# Fitting a minibinder to a DUF3293 protein

How does a small protein cover a greasy patch while accommodating the polar groups around it? That is the problem posed by this site on a DUF3293 domain-containing protein from an Opitutae bacterium, where helical leucine, isoleucine, cysteine and methionine side chains lie among serines and charged residues.

Target sequence: MTLSPSPSRRGAFFFYADALAKTSMNPAYFETVFLVDPKFVGHPPERFAVITAHNPKDQLLDENENRRLLEKLEESLLDSDKSFFPVTGSSPDGTHKEAGFGISCTLREALCIGMGFNQNAIYWIERENLQVIECSSGKAQDLGSWKDRLRT

Starting binder, 66 residues long: SEVERFIEYMSREMSGRLSDEDRERALAILREFLDGDDPIYEGLRDRLSEMSADEVIDFLRRLLED

Here is the predicted structure of the unmutated complex.
Amino acid sequence: MTLSPSPSRRGAFFFYADALAKTSMNPAYFETVFLVDPKFVGHPPERFAVITAHNPKDQLLDENENRRLLEKLEESLLDSDKSFFPVTGSSPDGTHKEAGFGISCTLREALCIGMGFNQNAIYWIERENLQVIECSSGKAQDLGSWKDRLRT
Amino acid sequence: SEVERFIEYMSREMSGRLSDEDRERALAILREFLDGDDPIYEGLRDRLSEMSADEVIDFLRRLLED
């Protein structure tokens, strides 16, 4: 897990003239597998995102804080009438897990959700093609097939 | 308003970076984010205020590709 530096926040809608920082995604984002209950596996949406609210800005939070943030994400999805299913992102050895959701939505909606929950990246799946996308830049890296990362 | 000031600022920052057509499209998307009531946009304003103009432009440009 990578702790990325964050710029200082100034009041709403004010801008600051900091130099552009290079962003690097945690290498774990490229190795992630997805734990999904078998009942959700058979007919995935053609386009969906996997998004967690855990550990905003890649900074570890305690279990209670992460649970509260995930509950807020779920409430937002319900209030927006989104179709979603539980997905847990996991390291291949199972030692690091972040609960989240697979969300049937547009890419615009996915990036807005990730940004709104202070996630550095989200996963985007389009017709089995899996990408990880850095939220602030929109830069994407192909990770191959969703099925190859799926664990039931 | 703060939203109008931000829109004007970003319009100037996009000048020379995007075509007039893409700039209009990007600003419309940005206005939807800032003025919209959909709960999925909650918190987006604070995150946008932390980004440089270049980062906001790159973010919006990605959205134009959809």

Every structure and binding outcome here is a prediction from a modelled interface, with nothing measured. Each variant is made from, and compared with, the best design so far, called the incumbent. All mutations are in the binder.

## R47Q

Does helix 3 need its arginine at position 47? With glutamine, the prediction is about level, and the starting design remains the incumbent. R47 lies against target M115 and hydrogen-bonds to the backbone of Q119. Q47 instead bonds to target N118, while binder F59 gains contact with target C112, so gains may offset losses.

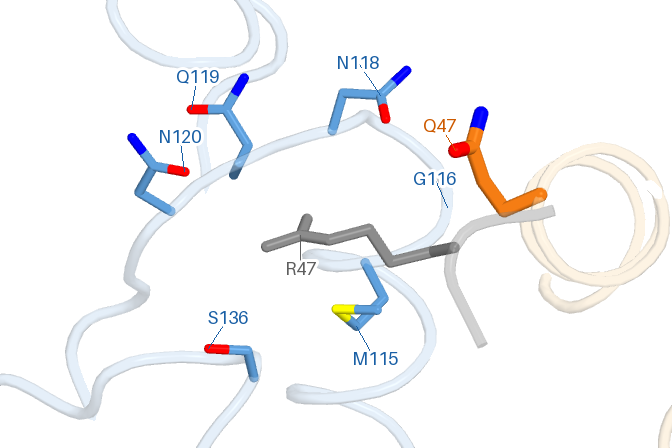
R47Q near target M115, N118 and Q119, with the old side chain gray, the new one orange and target residues blue. These views use one predicted model apiece and draw its polar contacts as dashes; the text goes by what most predictions agree on, which may be fewer bonds.

## F59R

What happens when a phenylalanine in helix 4 becomes arginine? The variant underperforms in silico and is dropped. F59 covers target L111 and M115; in a shifted pose, R59 meets M115 and S136 but leaves L111. A charged group is probably a poor match for this nonpolar surface.

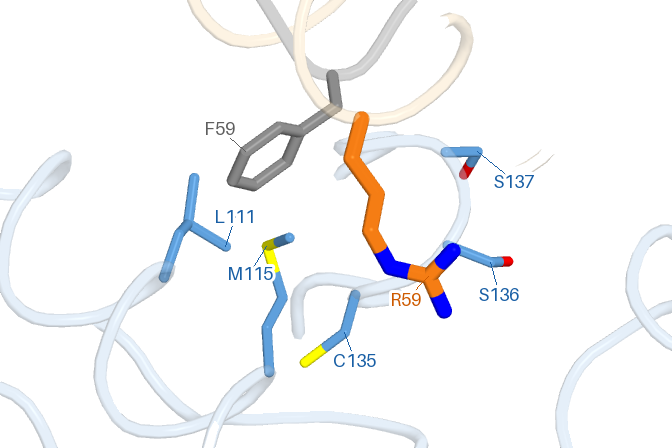
F59R with target L111, M115 and S136.

## E42D

Does shortening an acidic side chain in helix 3 matter? The modelled interaction stays about the same, and E42 is retained. It only grazes target G116, and D42 makes no lasting contact, so little seems at stake, although binder F59 again picks up target C112.

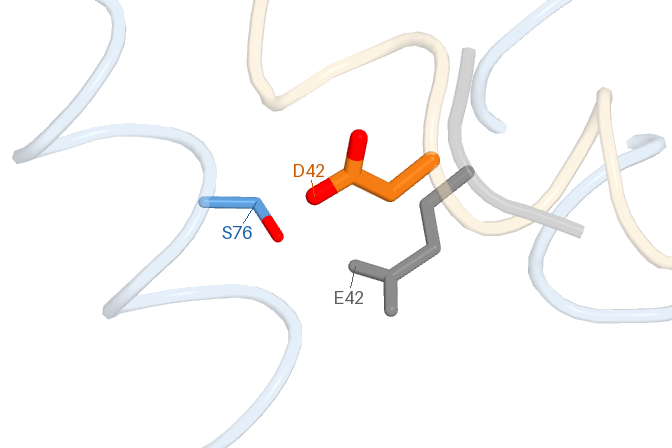
E42D shown with target S76.

## F6L

Can leucine replace this phenylalanine in helix 1? The two roughly tie in the prediction, leaving the incumbent in place. Neither side chain touches the target consistently, which probably explains the indifference.

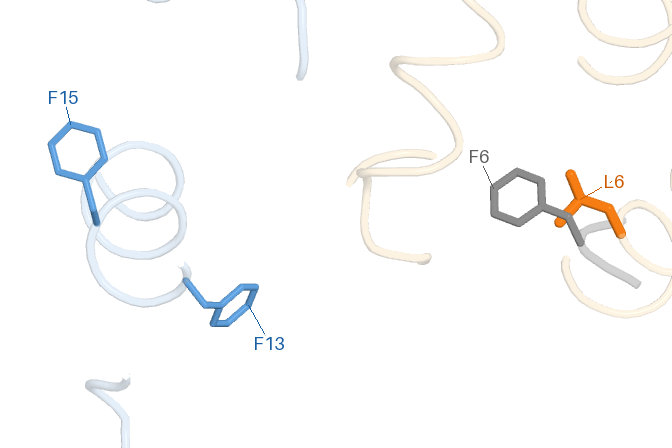
F6L shown with target F13 and F15.

## R62A

What does cutting a helix 4 arginine back to alanine do? The variant comes out far ahead in the prediction and becomes the incumbent. R62 rests against target G138, whereas A62 sits against S137, and the pose shifts. Binder F59 gains target C112, and hydrogen bonds form from the binder's I40 backbone to target S80 and from binder R47 to target N118, although binder F33 leaves target R108. Removing a long, charged side chain may let the whole binder settle more snugly.

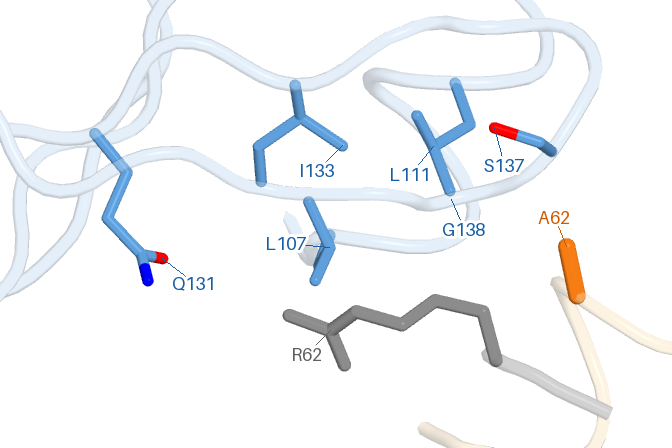
R62A with target L111, S137 and G138.

## I40Q

How does a polar glutamine fare in the loop before helix 3? It performs about equally in silico, so I40 stays. Isoleucine contacts target E109 and I113, and its backbone bonds to S80. Q40 trades these for a hydrogen bond to target K82. Binder D38 also loses its bond to target S80, but binder E42 reaches target F117, and the new contacts plausibly compensate.

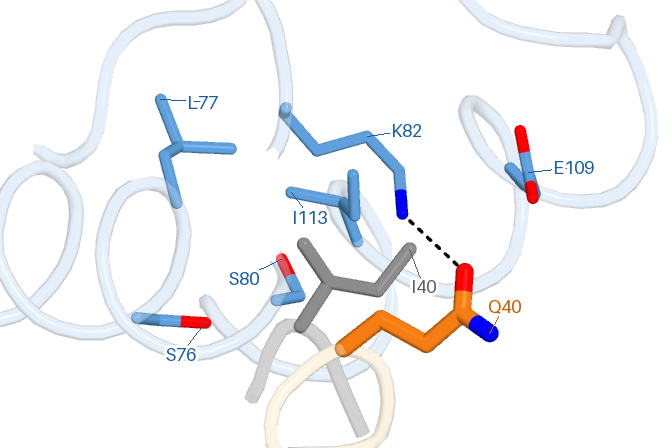
I40Q with target S80, K82, E109 and I113.

## Y41F

Does the neighbouring tyrosine need its hydroxyl? The prediction is essentially unchanged without it, and the incumbent stands. Either ring lies against target C112, suggesting that the ring supplies what matters here.

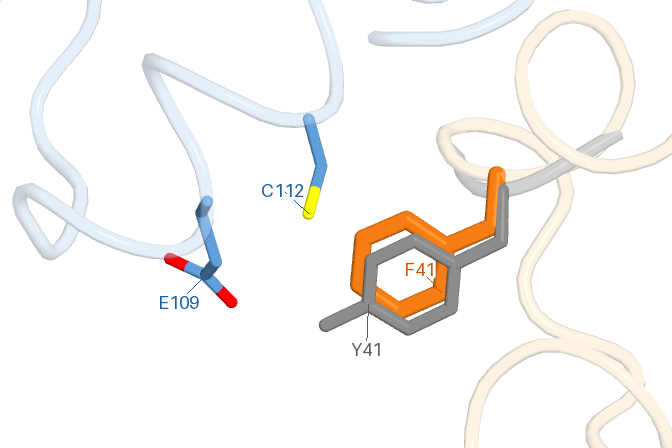
Y41F with target E109 and C112, the old binder overlaid on the new pose.

## L63W

What follows from enlarging a helix 4 leucine to tryptophan? The modelled interaction gets much weaker, and L63 is kept. Both residues touch target R108 and L111, but contacts disappear elsewhere: binder P39, L44 and F59 lose target S76, M115 and C112, respectively. The bulky indole may prop the surfaces apart.

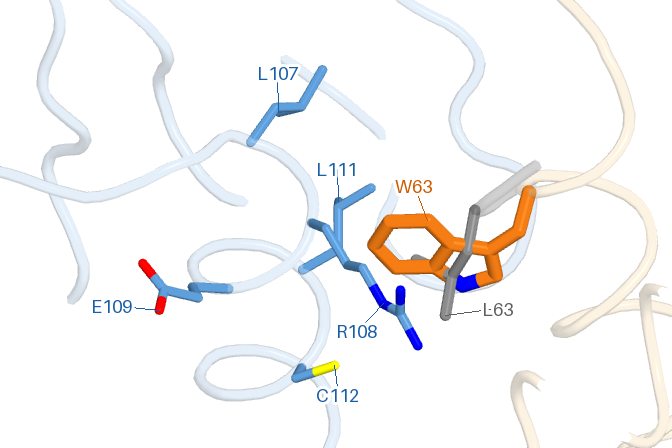
L63W with target R108, L111 and C112.

## F59M

Can methionine, also nonpolar, stand in for F59? This variant comes out far behind in the prediction and is discarded. The ring spans target L111, C112, M115 and C135, while methionine reaches M115 and S137. The hydrogen bonds from binder I40 and R47 also vanish. Hydrophobicity alone appears insufficient without the ring's broad, rigid shape.

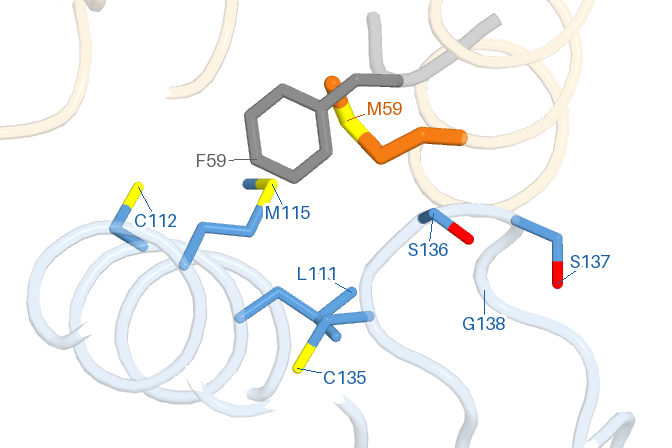
F59M with target L111, C112, M115, C135 and S137.

## I40D

What if loop position 40 carries a negative charge? Aspartate underperforms by a wide margin in silico and is not adopted. No reliable pose emerges, so its contacts cannot be compared. One possibility is that a carboxylate is unwelcome where isoleucine meets the target's acidic E109 and nonpolar I113.

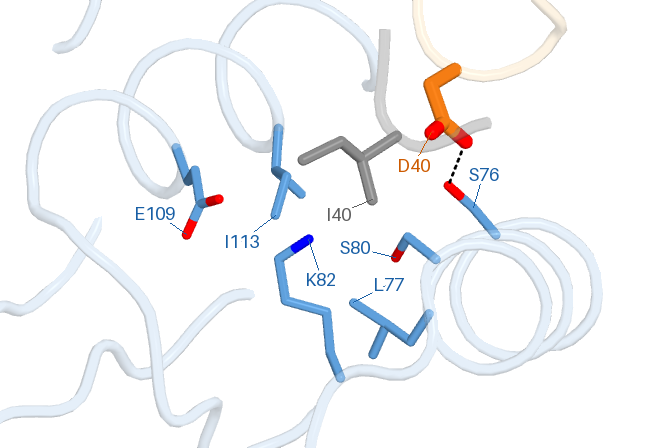
I40D with target S80, E109 and I113.

## A62E

How does glutamate compare with the alanine now at position 62? The modelled interaction gets weaker, so A62 stays. E62 touches target G138 as well as S137, but binder L63 loses target L111, and the I40 backbone loses its bond to target S80. Since alanine beats long side chains of either charge, small size or neutrality seems to suit this spot.

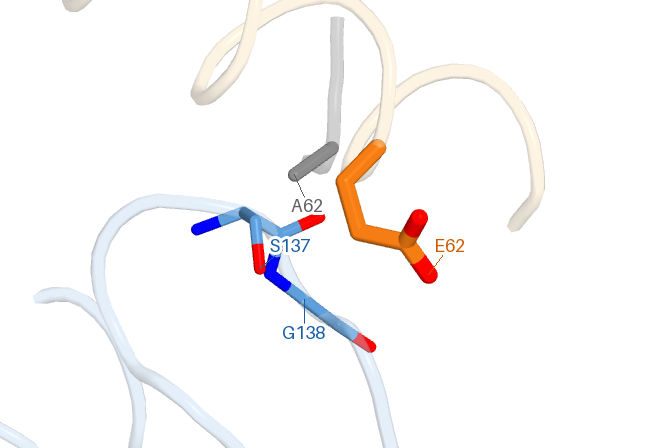
A62E with target S137 and G138.

## I29F

What does an aromatic ring do at position 29 in helix 2? It outperforms isoleucine in silico, making I29F+R62A the incumbent. Both residues lean on target R108, and the only new pairing brings binder R47 near the like charge of target K57, so the contacts do not explain the gain. Phenylalanine may simply fit the long arginine side chain better.

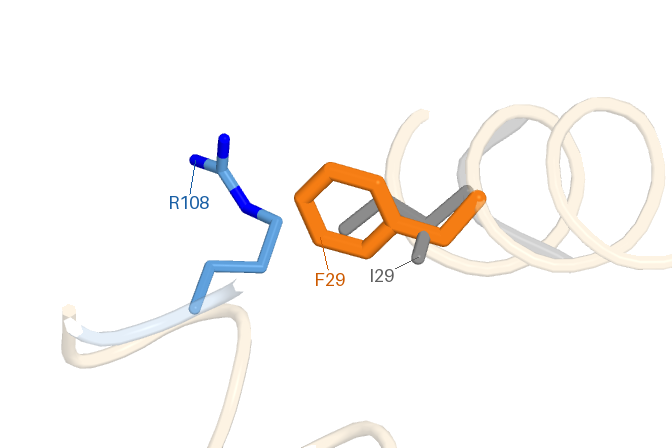
I29F beside target R108.

## F29L

Must position 29 be aromatic? Leucine comes out about even in the prediction, and F29 is carried forward. L29 keeps the contact with target R108, while binder R47 moves away from target K57. A ring therefore seems optional. Phenylalanine and leucine both lack isoleucine's branch next to the backbone, which may help their fit on this helix.

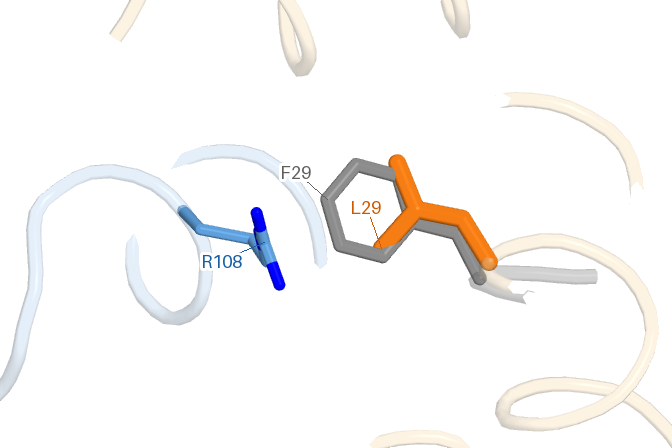
F29L beside target R108.

## F59M on I29F+R62A

Does methionine at position 59 behave differently with F29 present? The modelled interaction again gets much weaker, and F59 remains. M59 keeps target M115 but gives up L111 and C112, while binder L44 and R47 both lose target M115. The repeat supports the idea that the ring helps seat its neighbours.

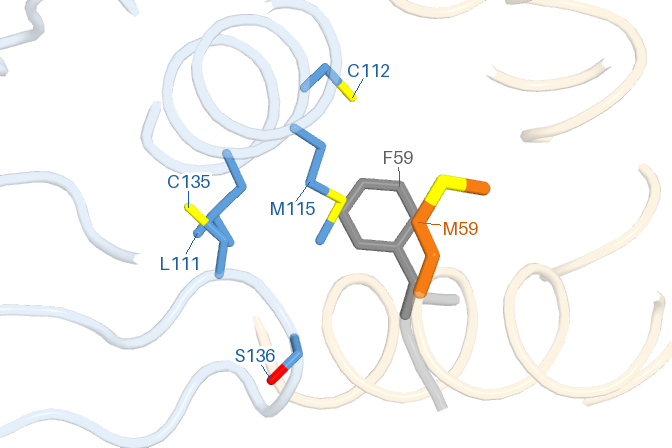
F59M with target L111, C112 and M115.

## I40N

What about asparagine, a shorter amide than glutamine, at position 40? It comes out behind in the prediction and is set aside. N40 hydrogen-bonds to target S76 in place of isoleucine's contacts with S80, E109 and I113. Despite gains elsewhere, including a salt bridge from binder E50 to target K57, binder D38, Y41 and L44 lose target S80, C112 and M115, respectively. Asparagine may lack the reach that lets glutamine compensate, though the two are tested on different incumbents.

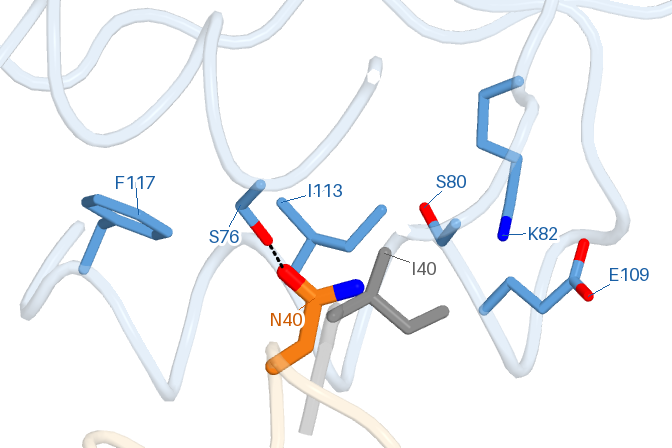
I40N with target S76, S80, E109 and I113.

## D58E

Does one extra methylene on an acidic residue in helix 4 make a difference? The modelled interaction gets stronger, and D58E joins the incumbent. D58 only brushes target S136, whereas E58 rests against S137. Binder F33 also gains target R108 and E109, although binder I40 loses E109 and binder D66 loses target L107. With the charge unchanged, added reach is a likely cause.

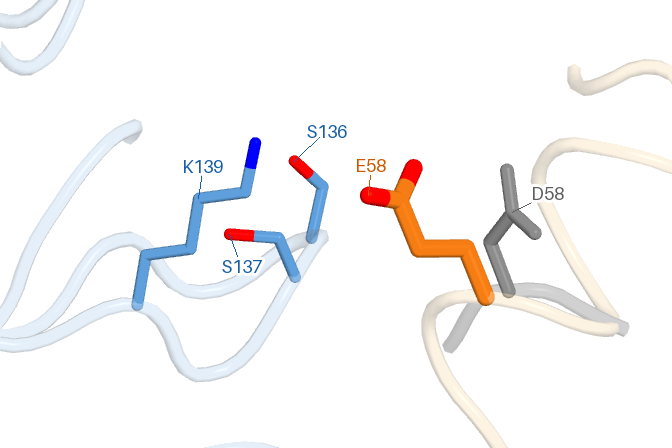
D58E with target S136, S137 and K139.

## F33Y

What does adding a hydroxyl to F33 in helix 2 do? The variant falls far behind in the prediction, and the incumbent holds. F33 nestles against target R108, E109 and C112, but Y33 hardly reaches R108. Binder F29 also loses target R108, and binder Y41 loses target I113. The hydroxyl may find neither room nor a hydrogen-bond partner, displacing the ring.

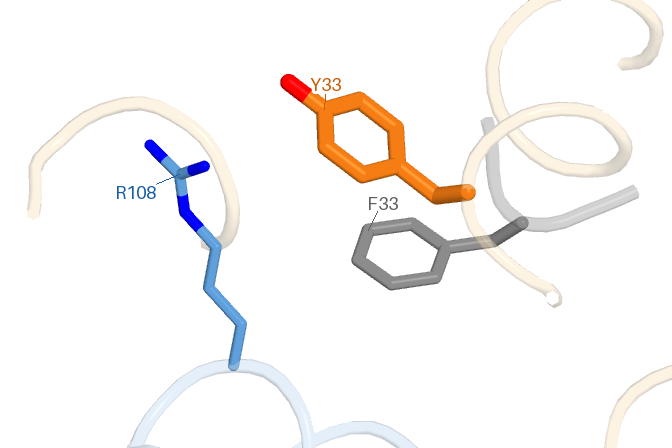
F33Y with target R108, the old binder overlaid on the new pose.

## I29F+D58E+R62A

The best design overall carries these three mutations. It comes out far ahead of the start in the prediction, with a confidently modelled interface.

Final sequence: SEVERFIEYMSREMSGRLSDEDRERALAFLREFLDGDDPIYEGLRDRLSEMSADEVIEFLRALLED

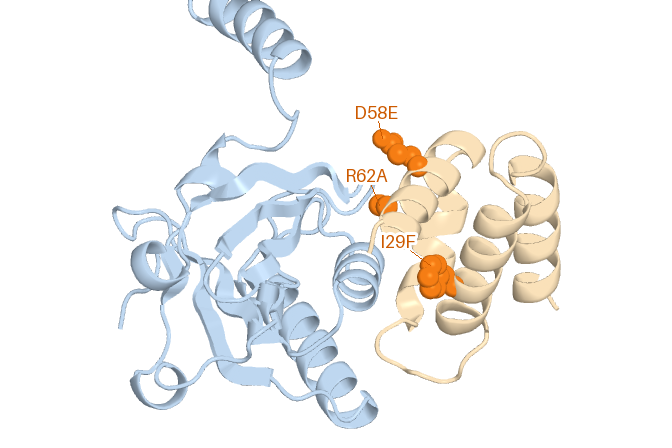
The final complex, with the target pale blue, the binder pale orange and the side chains of I29F+D58E+R62A as orange spheres.

## What this target wants from a binder

The predictions favor a closely fitted nonpolar core over target L111, C112 and M115, supplied by binder F33, L44, M51, F59 and L63. Phenylalanine is preferred at 33 and 59, and leucine at 63. Beside this core, phenylalanine or leucine at binder position 29 suits target R108, and either tyrosine or phenylalanine serves at 41. Binder position 40 takes isoleucine against target I113, with glutamine tolerated.

At the rim, the predictions favor alanine at binder position 62 and glutamate at 58, both against target S137. The final model also has a hydrogen bond from binder D38 to target S80, and salt bridges from binder E50 and D66 to target K57 and R108, though no variant tests these directly.

The changes to avoid in the binder, by these predictions, are an added hydroxyl at 33, short polar side chains at 40, flexible replacements for the ring at 59, long charged side chains at 62 and tryptophan's bulk at 63.